Substitutions in a minibinder against a DUF4166 domain-containing protein

The target is a DUF4166 domain-containing protein from Pseudomonadota.

Target sequence: MTRNHTQPVFQQALGSAWEKLGDVIRRHYTMTPFSDDYVCVRGTMNEVHHAPWAALLMPFGRLFGALVPYTGTDVPIEVHYRCSPGDANLYWDRVFHFAGRKPFHFRSHMEHTAAHGAEVIEYVRFGIGMRLAVSAEDGALVFRDQGYIWRVAGLRIPLPLGLFMGTAYVEERPDPTSPEHFTMKMLLRHRWFGDVFRYSGRFHLPSSPASRTGSQ

Starting binder sequence: MTKEEKYEKILNDLEEVATSVWQQNKTMDKGLISTEDLEFYLEMLEYYRMFLKGLLKAAKKHGISKSVQRQIKAKIAFAERNIKKVKKELASR

A model of the two together, with the target as the first chain:
């Protein structure tokens, strides 16, 4: 195996900018392609909010499993990050614990190849992919929406889903009050309807190497 | 921007959907799309039709010109024709 095949997905995408990320951000993305590495972070979503008109747009989000259908404050969350010996992808399972409900799973995986440059594709259900430009900005990992594709019939066909889902901005930022914490923020903007969704949360990454590297 | 102009912008932006439908139909016509993926495509087309019907109702409530309303109706008819085409393909399987 070459060094490129063993580099974490976001290290491959960011190149030298990887070193500009805050330490806590790098530490929870050290899982390597083709490994069985595992990391879990736990936290609380301080806000999970959507605008009243989001109900008109929600069916697409629910169909793909790409949007959280409930609102709340102080919602417990865990994120399971896993690699697989069978491929180079980084798998995500975001688990939201809304009061009085079964846990809600938002599952996806990140794909990167050299042809993508500083972009990853986050695939959700049915082969729907979100193209995400990634960057390191003031120590934060930032994702900016570059449009949607559908992987169908061996092709990656552009879809105009941004007309219905909107465009996303996501950041994960070191918490200046604690080296073991980071915050996340997500804003979904719609070109016709304005802000549709907003979520924010605070997460803890244990500093123990055994816990962080996750031998499950 | 006036309400009329906002509806005209929405209609112009929705031309991207027609391009996407053309591409999907070419792939479908070559027999390259699985039954499961065709069922998903049908759901997307049905959502698009529902969105357009909602847009037409809103346009009527807002007093938008008949010319714009006719354009929305034409897009509804386009969606309905393609729903029928996909349903026919599914039934042949």
């Amino acid at each position: 195996m070459t060094r490129n095949h063993t580099q974490p997905v976001f290290q491959q995408a960011l190149g030298s900018a990887w070193e500009k990320l805050g330490d806590v951000i790098r530490r929870h993305y050290t899982m390597t392609p083709f490994s069985d590495d595992y990391v879990c972070v736990r936290g609380t979503m301080n806000e999970v909010h959507h605008a009243p008109w989001a109900a008109l747009l929600m069916p697409f989000g629910r169909l793909f499993g790409a949007l959280v259908p409930y609102t709340g404050t102080d919602v417990p969350i865990e994120v399971h990050y896993r690699c697989s010996p069978g491929d180079a992808n980084l798998y995500w399972d975001r688990v939201f614990h809304f009061a009085g409900r079964k846990p809600f799973h938002f599952r996806s995986h990140m794909e990167h190849t050299a042809a993508h440059g500083a972009e990853v594709i986050e695939y959700v259900r049915f082969g729907i992919g979100m193209r995400l430009a990634v960057s390191a900005e003031d120590g934060a990992l930032v994702f900016r929406d570059q449009g949607y594709i559908w992987r169908v019939a061996g092709l990656r066909i552009p879809l105009p889903l941004g007309l219905f889902m909107g465009t996303a901005y996501v950041e994960e930022r070191p918490d200046p009050t604690s080296p073991e914490h980071f915050t996340m923020k997500m804003l979904l903007r719609h070109r016709w309807f304005g802000d549709v969704f907003r979520y924010s949360g605070r997460f803890h990454l244990p500093s123990s190497p055994a816990s962080r590297t996750g031998s499950q | 921007m006036t309400k009329e102009e906002k509806y005209e912008k929405i209609l112009n932006d929705l031309e991207e959907v027609a391009t996407s439908v053309w591409q999907q139909n070419k792939t479908m016509d070559k027999g390259l799309i699985s039954t499961e993926d065709l069922e998903f495509y049908l759901e997307m087309l049905e959502y698009y039709r529902m969105f357009l019907k909602g847009l037409l109702k809103a346009a009527k409530k807002h007093g938008i010109s008949k010319s714009v309303q006719r354009q929305i109706k034409a897009k509804i008819a386009f969606a309905e024709r393609n729903i029928k085409k996909v349903k026919k393909e599914l039934a042949s399987r």

All structures and binding effects described here are computed predictions, not experimental measurements.

1. The starting binder, the first template, receives arginine in place of Phe40, a helix 2 residue that lies against target Leu63, Phe64, Phe126, Ile128 and Trp150. The predicted effect on binding is a large impairment. No reliable bound arrangement emerges, probably because this hydrophobic patch accommodates a charge poorly.

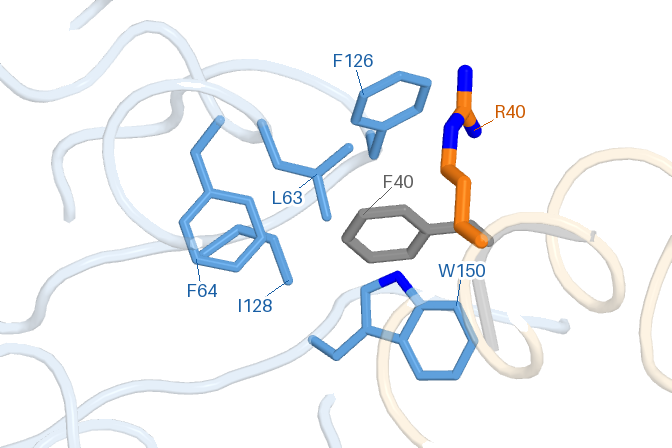
Arginine (orange) in place of Phe40 (gray), overlaid on the template's pose, with target Leu63, Phe126 and Trp150 (blue). In every panel, a dashed line is a polar contact in that particular model; the text goes by what most predictions agree on, which may be fewer bonds.

2. Binder Leu14, in helix 1, rests on target Phe164 and Trp192. With serine in its place, binding is predicted to fall sharply. The binder's placement becomes uncertain, suggesting that a small polar side chain cannot cover these aromatic rings.

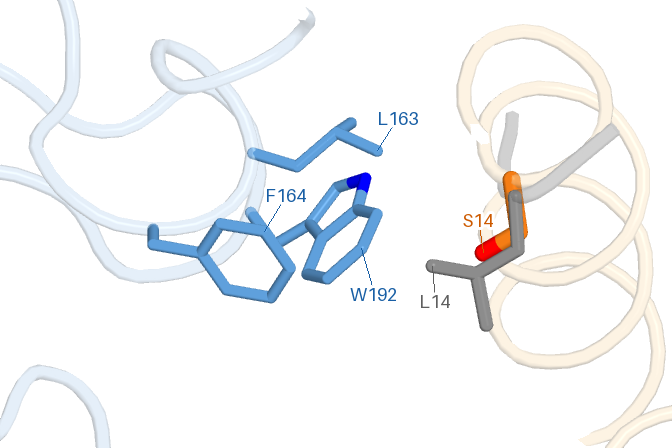
Serine in place of Leu14, with target Leu163, Phe164 and Trp192.

3. This candidate has tryptophan in place of Glu16 and serine in place of Tyr47. Glu16 (helix 1) grazes target Pro160 and Leu163; Tyr47 (helix 2) hydrogen-bonds to the target's Leu56 backbone and contacts its Pro59, Phe60 and Phe164. Predicted affinity sinks far below the template's, with no dependable complex. Losing the tyrosine is the likelier cause, but neither substitution is tested alone.

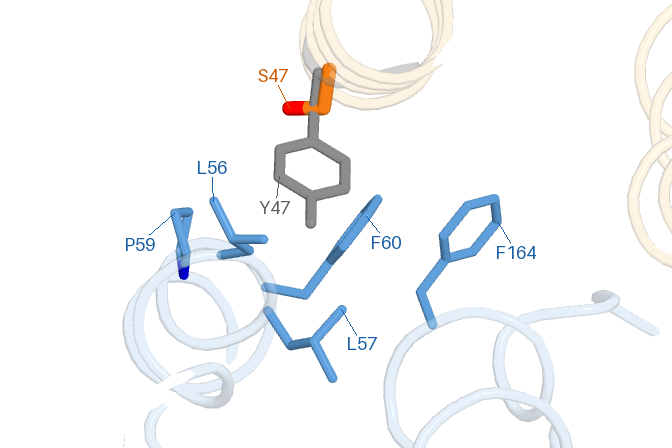
Serine in place of Tyr47, overlaid on the template's pose, with target Leu56, Pro59, Phe60 and Phe164.

4. Isoleucine in place of Met28 (helix 1) accompanies aspartate in place of Gly31 (the following loop). Neither original residue touches the target steadily. The computed result is a severe impairment, with the binding mode unresolved. Contacts do not explain it, though the turn may need glycine's flexibility.

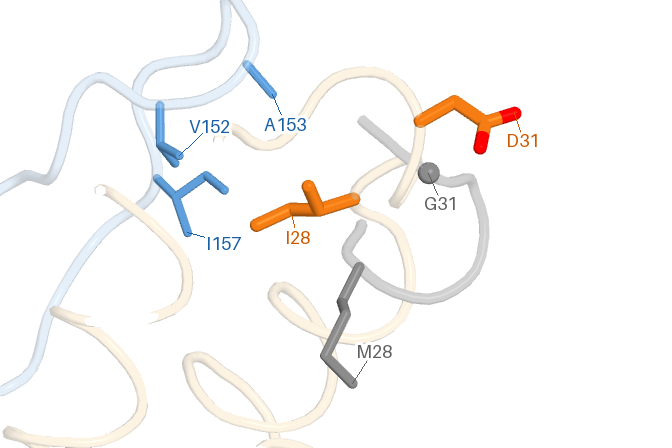
Isoleucine and aspartate in place of Met28 and Gly31, overlaid on the template's pose, with target Val152, Ala153 and Ile157.

5. Binder Asp13, in helix 1, forms a salt bridge with target Arg191 and both hydrogen-bonds to and leans on target Trp192. If serine takes its place, binding is expected to drop steeply. The complex is poorly defined, plausibly because neutral serine cannot sustain the salt bridge.

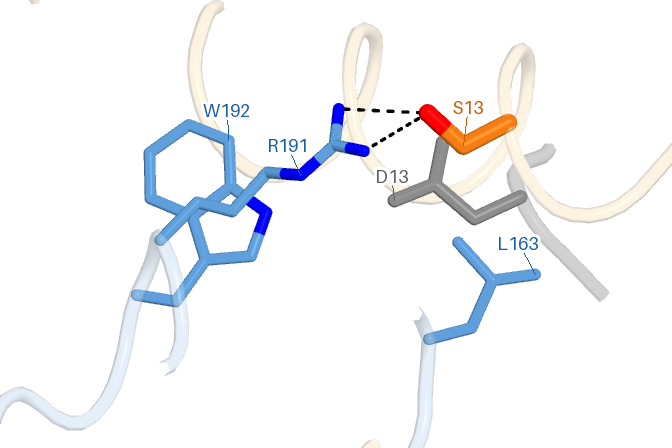
Serine in place of Asp13, with target Leu163, Arg191 and Trp192.

6. Helix 2 receives tryptophan in place of Tyr48, which sits against target Phe164. Modelled affinity falls below the template's. Trp48 only brushes that ring, and binder Leu14 loses contact with it, although binder Asp13 gains packing and Glu16 a salt bridge with target Arg191. The larger indole may disturb the fit around target Phe164.

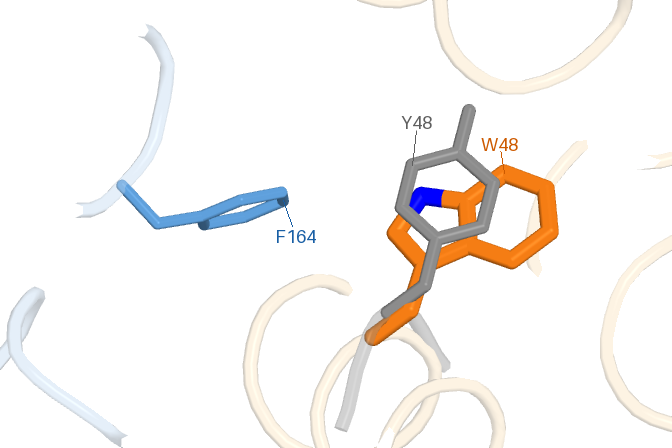
Tryptophan in place of Tyr48, with target Phe164.

7. This candidate carries glutamine in place of Asp13, the partner of target Arg191 and Trp192. The prediction is a large impairment, and the binder has no well-defined position. Glutamine can form hydrogen bonds, so aspartate's charge or shorter reach probably matters.

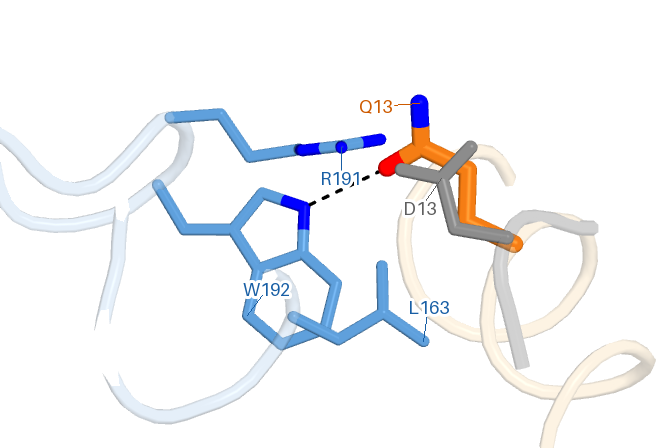
Glutamine in place of Asp13, with target Leu163, Arg191 and Trp192.

8. Valine in place of Asp13, beside target Arg191 and Trp192, is paired with glutamine in place of Asp37, which meets target Trp150 and Val152 from helix 2. With both, predicted binding drops sharply and the docking is unreliable. Losing Asp13 could suffice, as candidates 5 and 7 suggest; the effect of Gln37 is unknown.

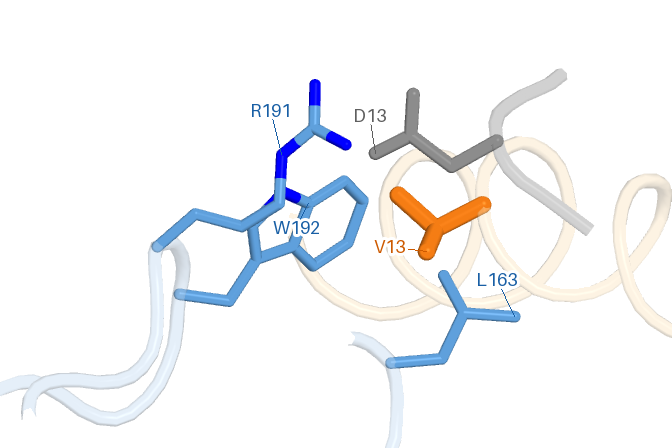
Valine in place of Asp13, with target Leu163, Arg191 and Trp192.

9. Helix 2 receives phenylalanine in place of Glu43, which contacts target Leu63. Predicted affinity rises above the template's, and this candidate becomes the template. Phe43 keeps that contact and adds target Phe60, while binder Glu16 settles against target Leu163. An aromatic ring probably suits this nonpolar surface better than a carboxylate.

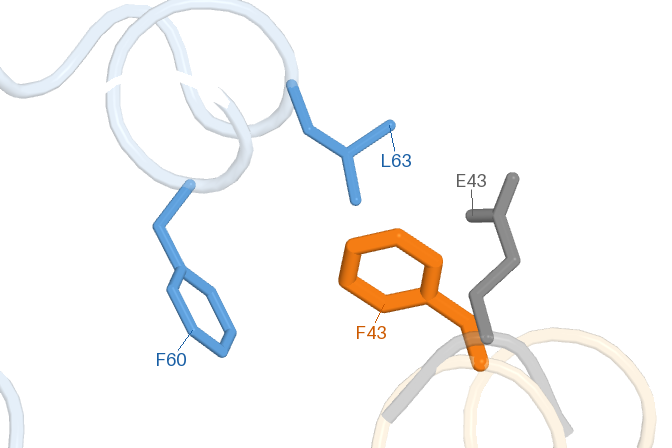
Phenylalanine in place of Glu43, with target Phe60 and Leu63.

10. The substitution is isoleucine in place of Tyr41, a helix 2 residue lying against target Trp150. The computed effect is a severe impairment, leaving no trustworthy bound structure. The shorter, β-branched side chain may fit the tryptophan poorly or unsettle the binder's own packing.

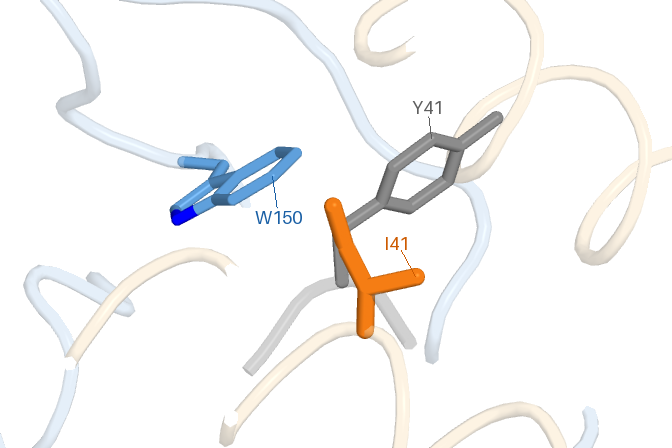
Isoleucine in place of Tyr41, with target Trp150.

11. This candidate combines phenylalanine in place of Ser20 (helix 1, touching target Pro160) with leucine in place of Ile33 (loop, touching target Val152). With both, binding is predicted to strengthen, and both enter the template. Phe20 spans target Trp150, Leu159 and Pro160, whereas Leu33 hardly reaches target Val152. Binder Phe40 gains target Leu159, while binder Tyr41 and Met44 lose target Trp150. Broader hydrophobic coverage by Phe20 is a plausible reason, but its contribution is not isolated.

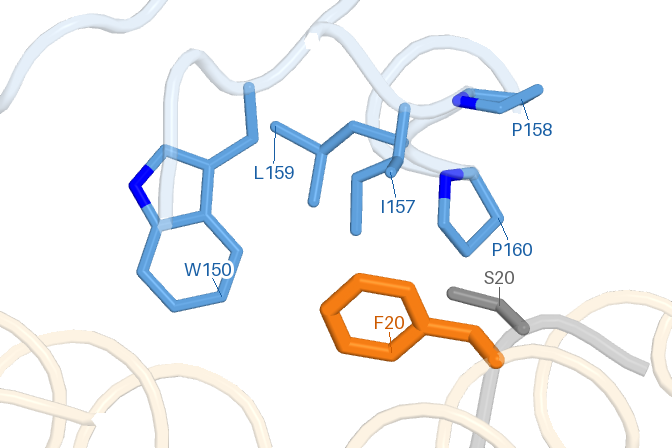
Phenylalanine in place of Ser20, with target Trp150, Ile157, Leu159 and Pro160.

12. Histidine in place of Asp13 comes with tyrosine in place of Phe51. Asp13 engages target Arg191 and Trp192; Phe51, in helix 2, contacts target Phe164, Trp192 and Phe193. Expected affinity sinks far below the template's, and the complex is uncertain. The missing carboxylate could account for this, so the added hydroxyl cannot be judged.

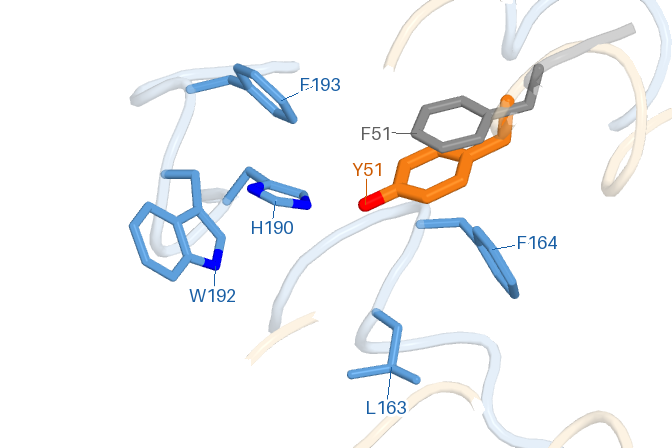
Tyrosine in place of Phe51, with target Phe164, Trp192 and Phe193.

13. This candidate has asparagine in place of Phe40, which now contacts target Leu63, Ile128, Trp150 and Leu159. The predicted result is an impairment. Asn40 hydrogen-bonds to the target's Phe126 backbone and touches its Phe126 and Trp150, but loses the aliphatic contacts. The hydrogen bond apparently cannot repay the lost hydrophobic burial, consistent with arginine's result here.

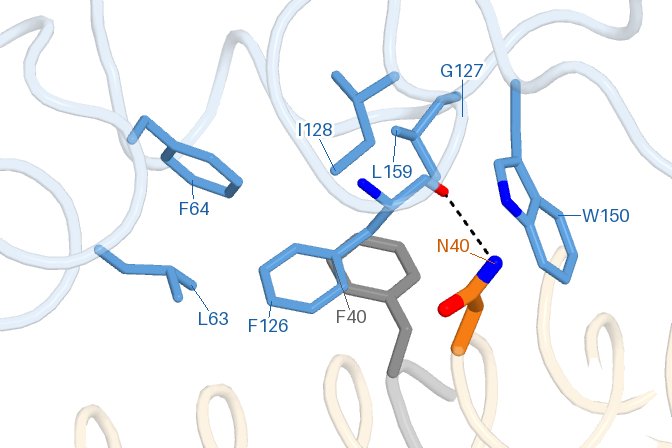
Asparagine in place of Phe40, with target Leu63, Phe126, Ile128, Trp150 and Leu159.

14. Binder Trp22, in helix 1, has no lasting contact with the target. If alanine takes its place, predicted binding stays about level, and the template is retained. Ala22 also makes no steady contact, and binder Val17 loses target Pro160. The indole seems dispensable because it lies outside the interface.

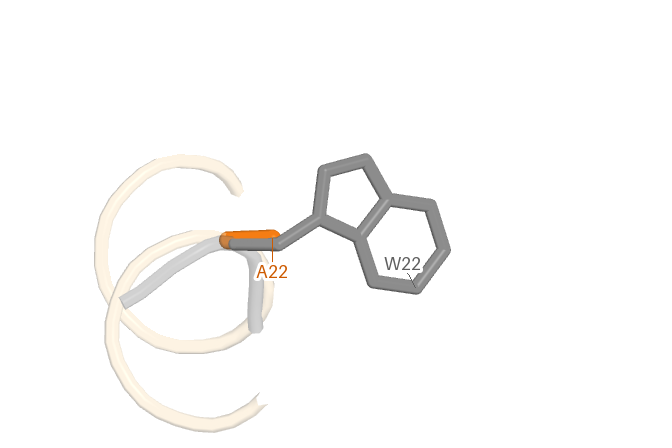
Alanine in place of Trp22, with no target residue near enough to draw.

15. Helix 1 receives isoleucine in place of Thr27, which only skims target Ala153. Modelled affinity remains close to the template's, and the substitution is not kept. Ile27 lightly touches target Ala153, Leu155 and Ile157, while binder Phe40 loses target Leu159. Such glancing contacts probably bury too little surface to help.

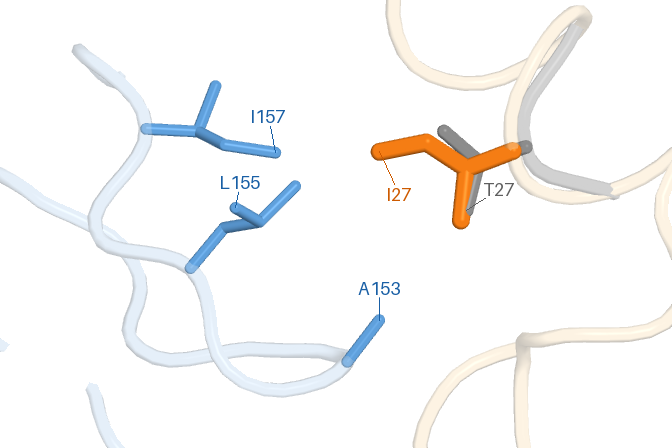
Isoleucine in place of Thr27, with target Ala153, Leu155 and Ile157.

16. The substitution is alanine in place of Gln24, which presses on target Trp150 from helix 1. The prediction is an improvement, and this candidate becomes the template. Ala24 only grazes target Trp150 and Ile157, but binder Leu33 now reaches that tryptophan and binder Glu16 regains target Leu163. A small, helix-favoring residue may let its neighbors close in while removing an amide from nonpolar surroundings.

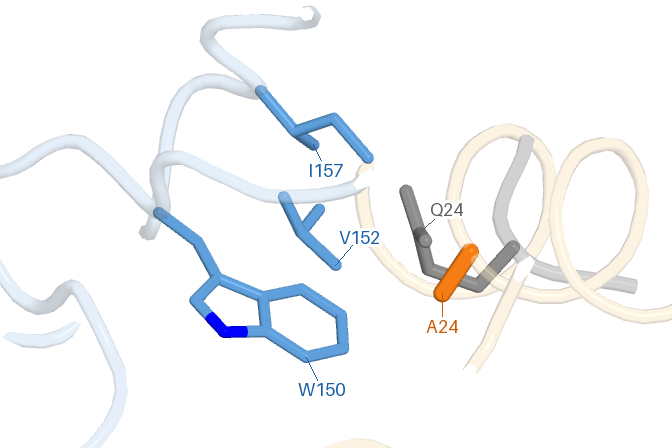
Alanine in place of Gln24, with target Trp150, Val152 and Ile157.

17. This candidate carries valine in place of Leu14, which contacts target Phe164 and Trp192. With valine, binding is expected to stay roughly flat, and the template keeps leucine. Val14 holds the tryptophan but loses the phenylalanine, while binder Val17 gains target Pro160. Together with candidate 2, this suggests that hydrophobic character matters more here than exact size.

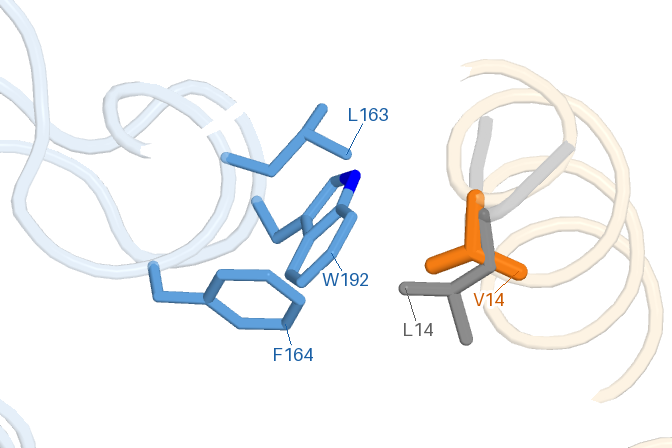
Valine in place of Leu14, with target Leu163, Phe164 and Trp192.

The best design overall is candidate 16, which carries Phe20, Ala24, Leu33 and Phe43. It is predicted to bind far better than the starting binder, through a confidently modelled interface.

Final binder sequence: MTKEEKYEKILNDLEEVATFVWQANKTMDKGLLSTEDLEFYLFMLEYYRMFLKGLLKAAKKHGISKSVQRQIKAKIAFAERNIKKVKKELASR

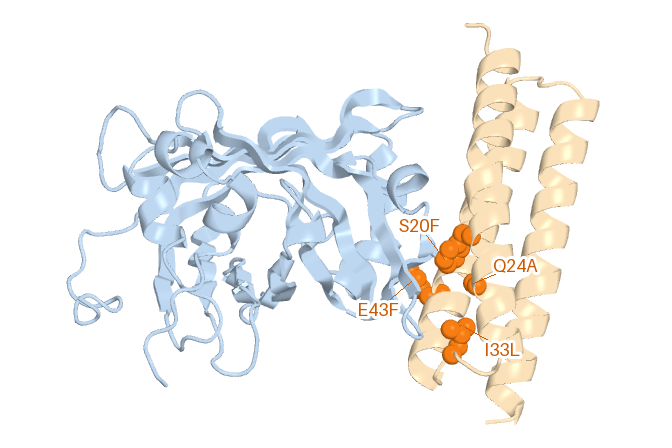
The final complex, with the target pale blue, the binder pale orange and side chains that differ from the start as orange spheres.

The predictions favor two helices presenting a largely hydrophobic face, with aspartate at binder position 13 to engage target Arg191 and Trp192. Binder position 14 suits leucine or valine against target Trp192. Phenylalanine is favored at binder position 40, among target Leu63, Phe126, Ile128 and Trp150, and at position 43, over target Phe60 and Leu63. Near target Trp150, alanine is preferred to glutamine at binder position 24, and binder Phe20 and Leu33 are supported as a pair. Binder Tyr47, Tyr48 and Phe51 surround target Phe164, though only Tyr48 is tested alone.

The predictions disfavor removing the binder's carboxylate at position 13, serine at 14, charged or polar residues at 40, isoleucine at 41, tryptophan at 48, and Ile28 combined with Asp31. An added polar contact appears to be a poor trade when it costs hydrophobic packing.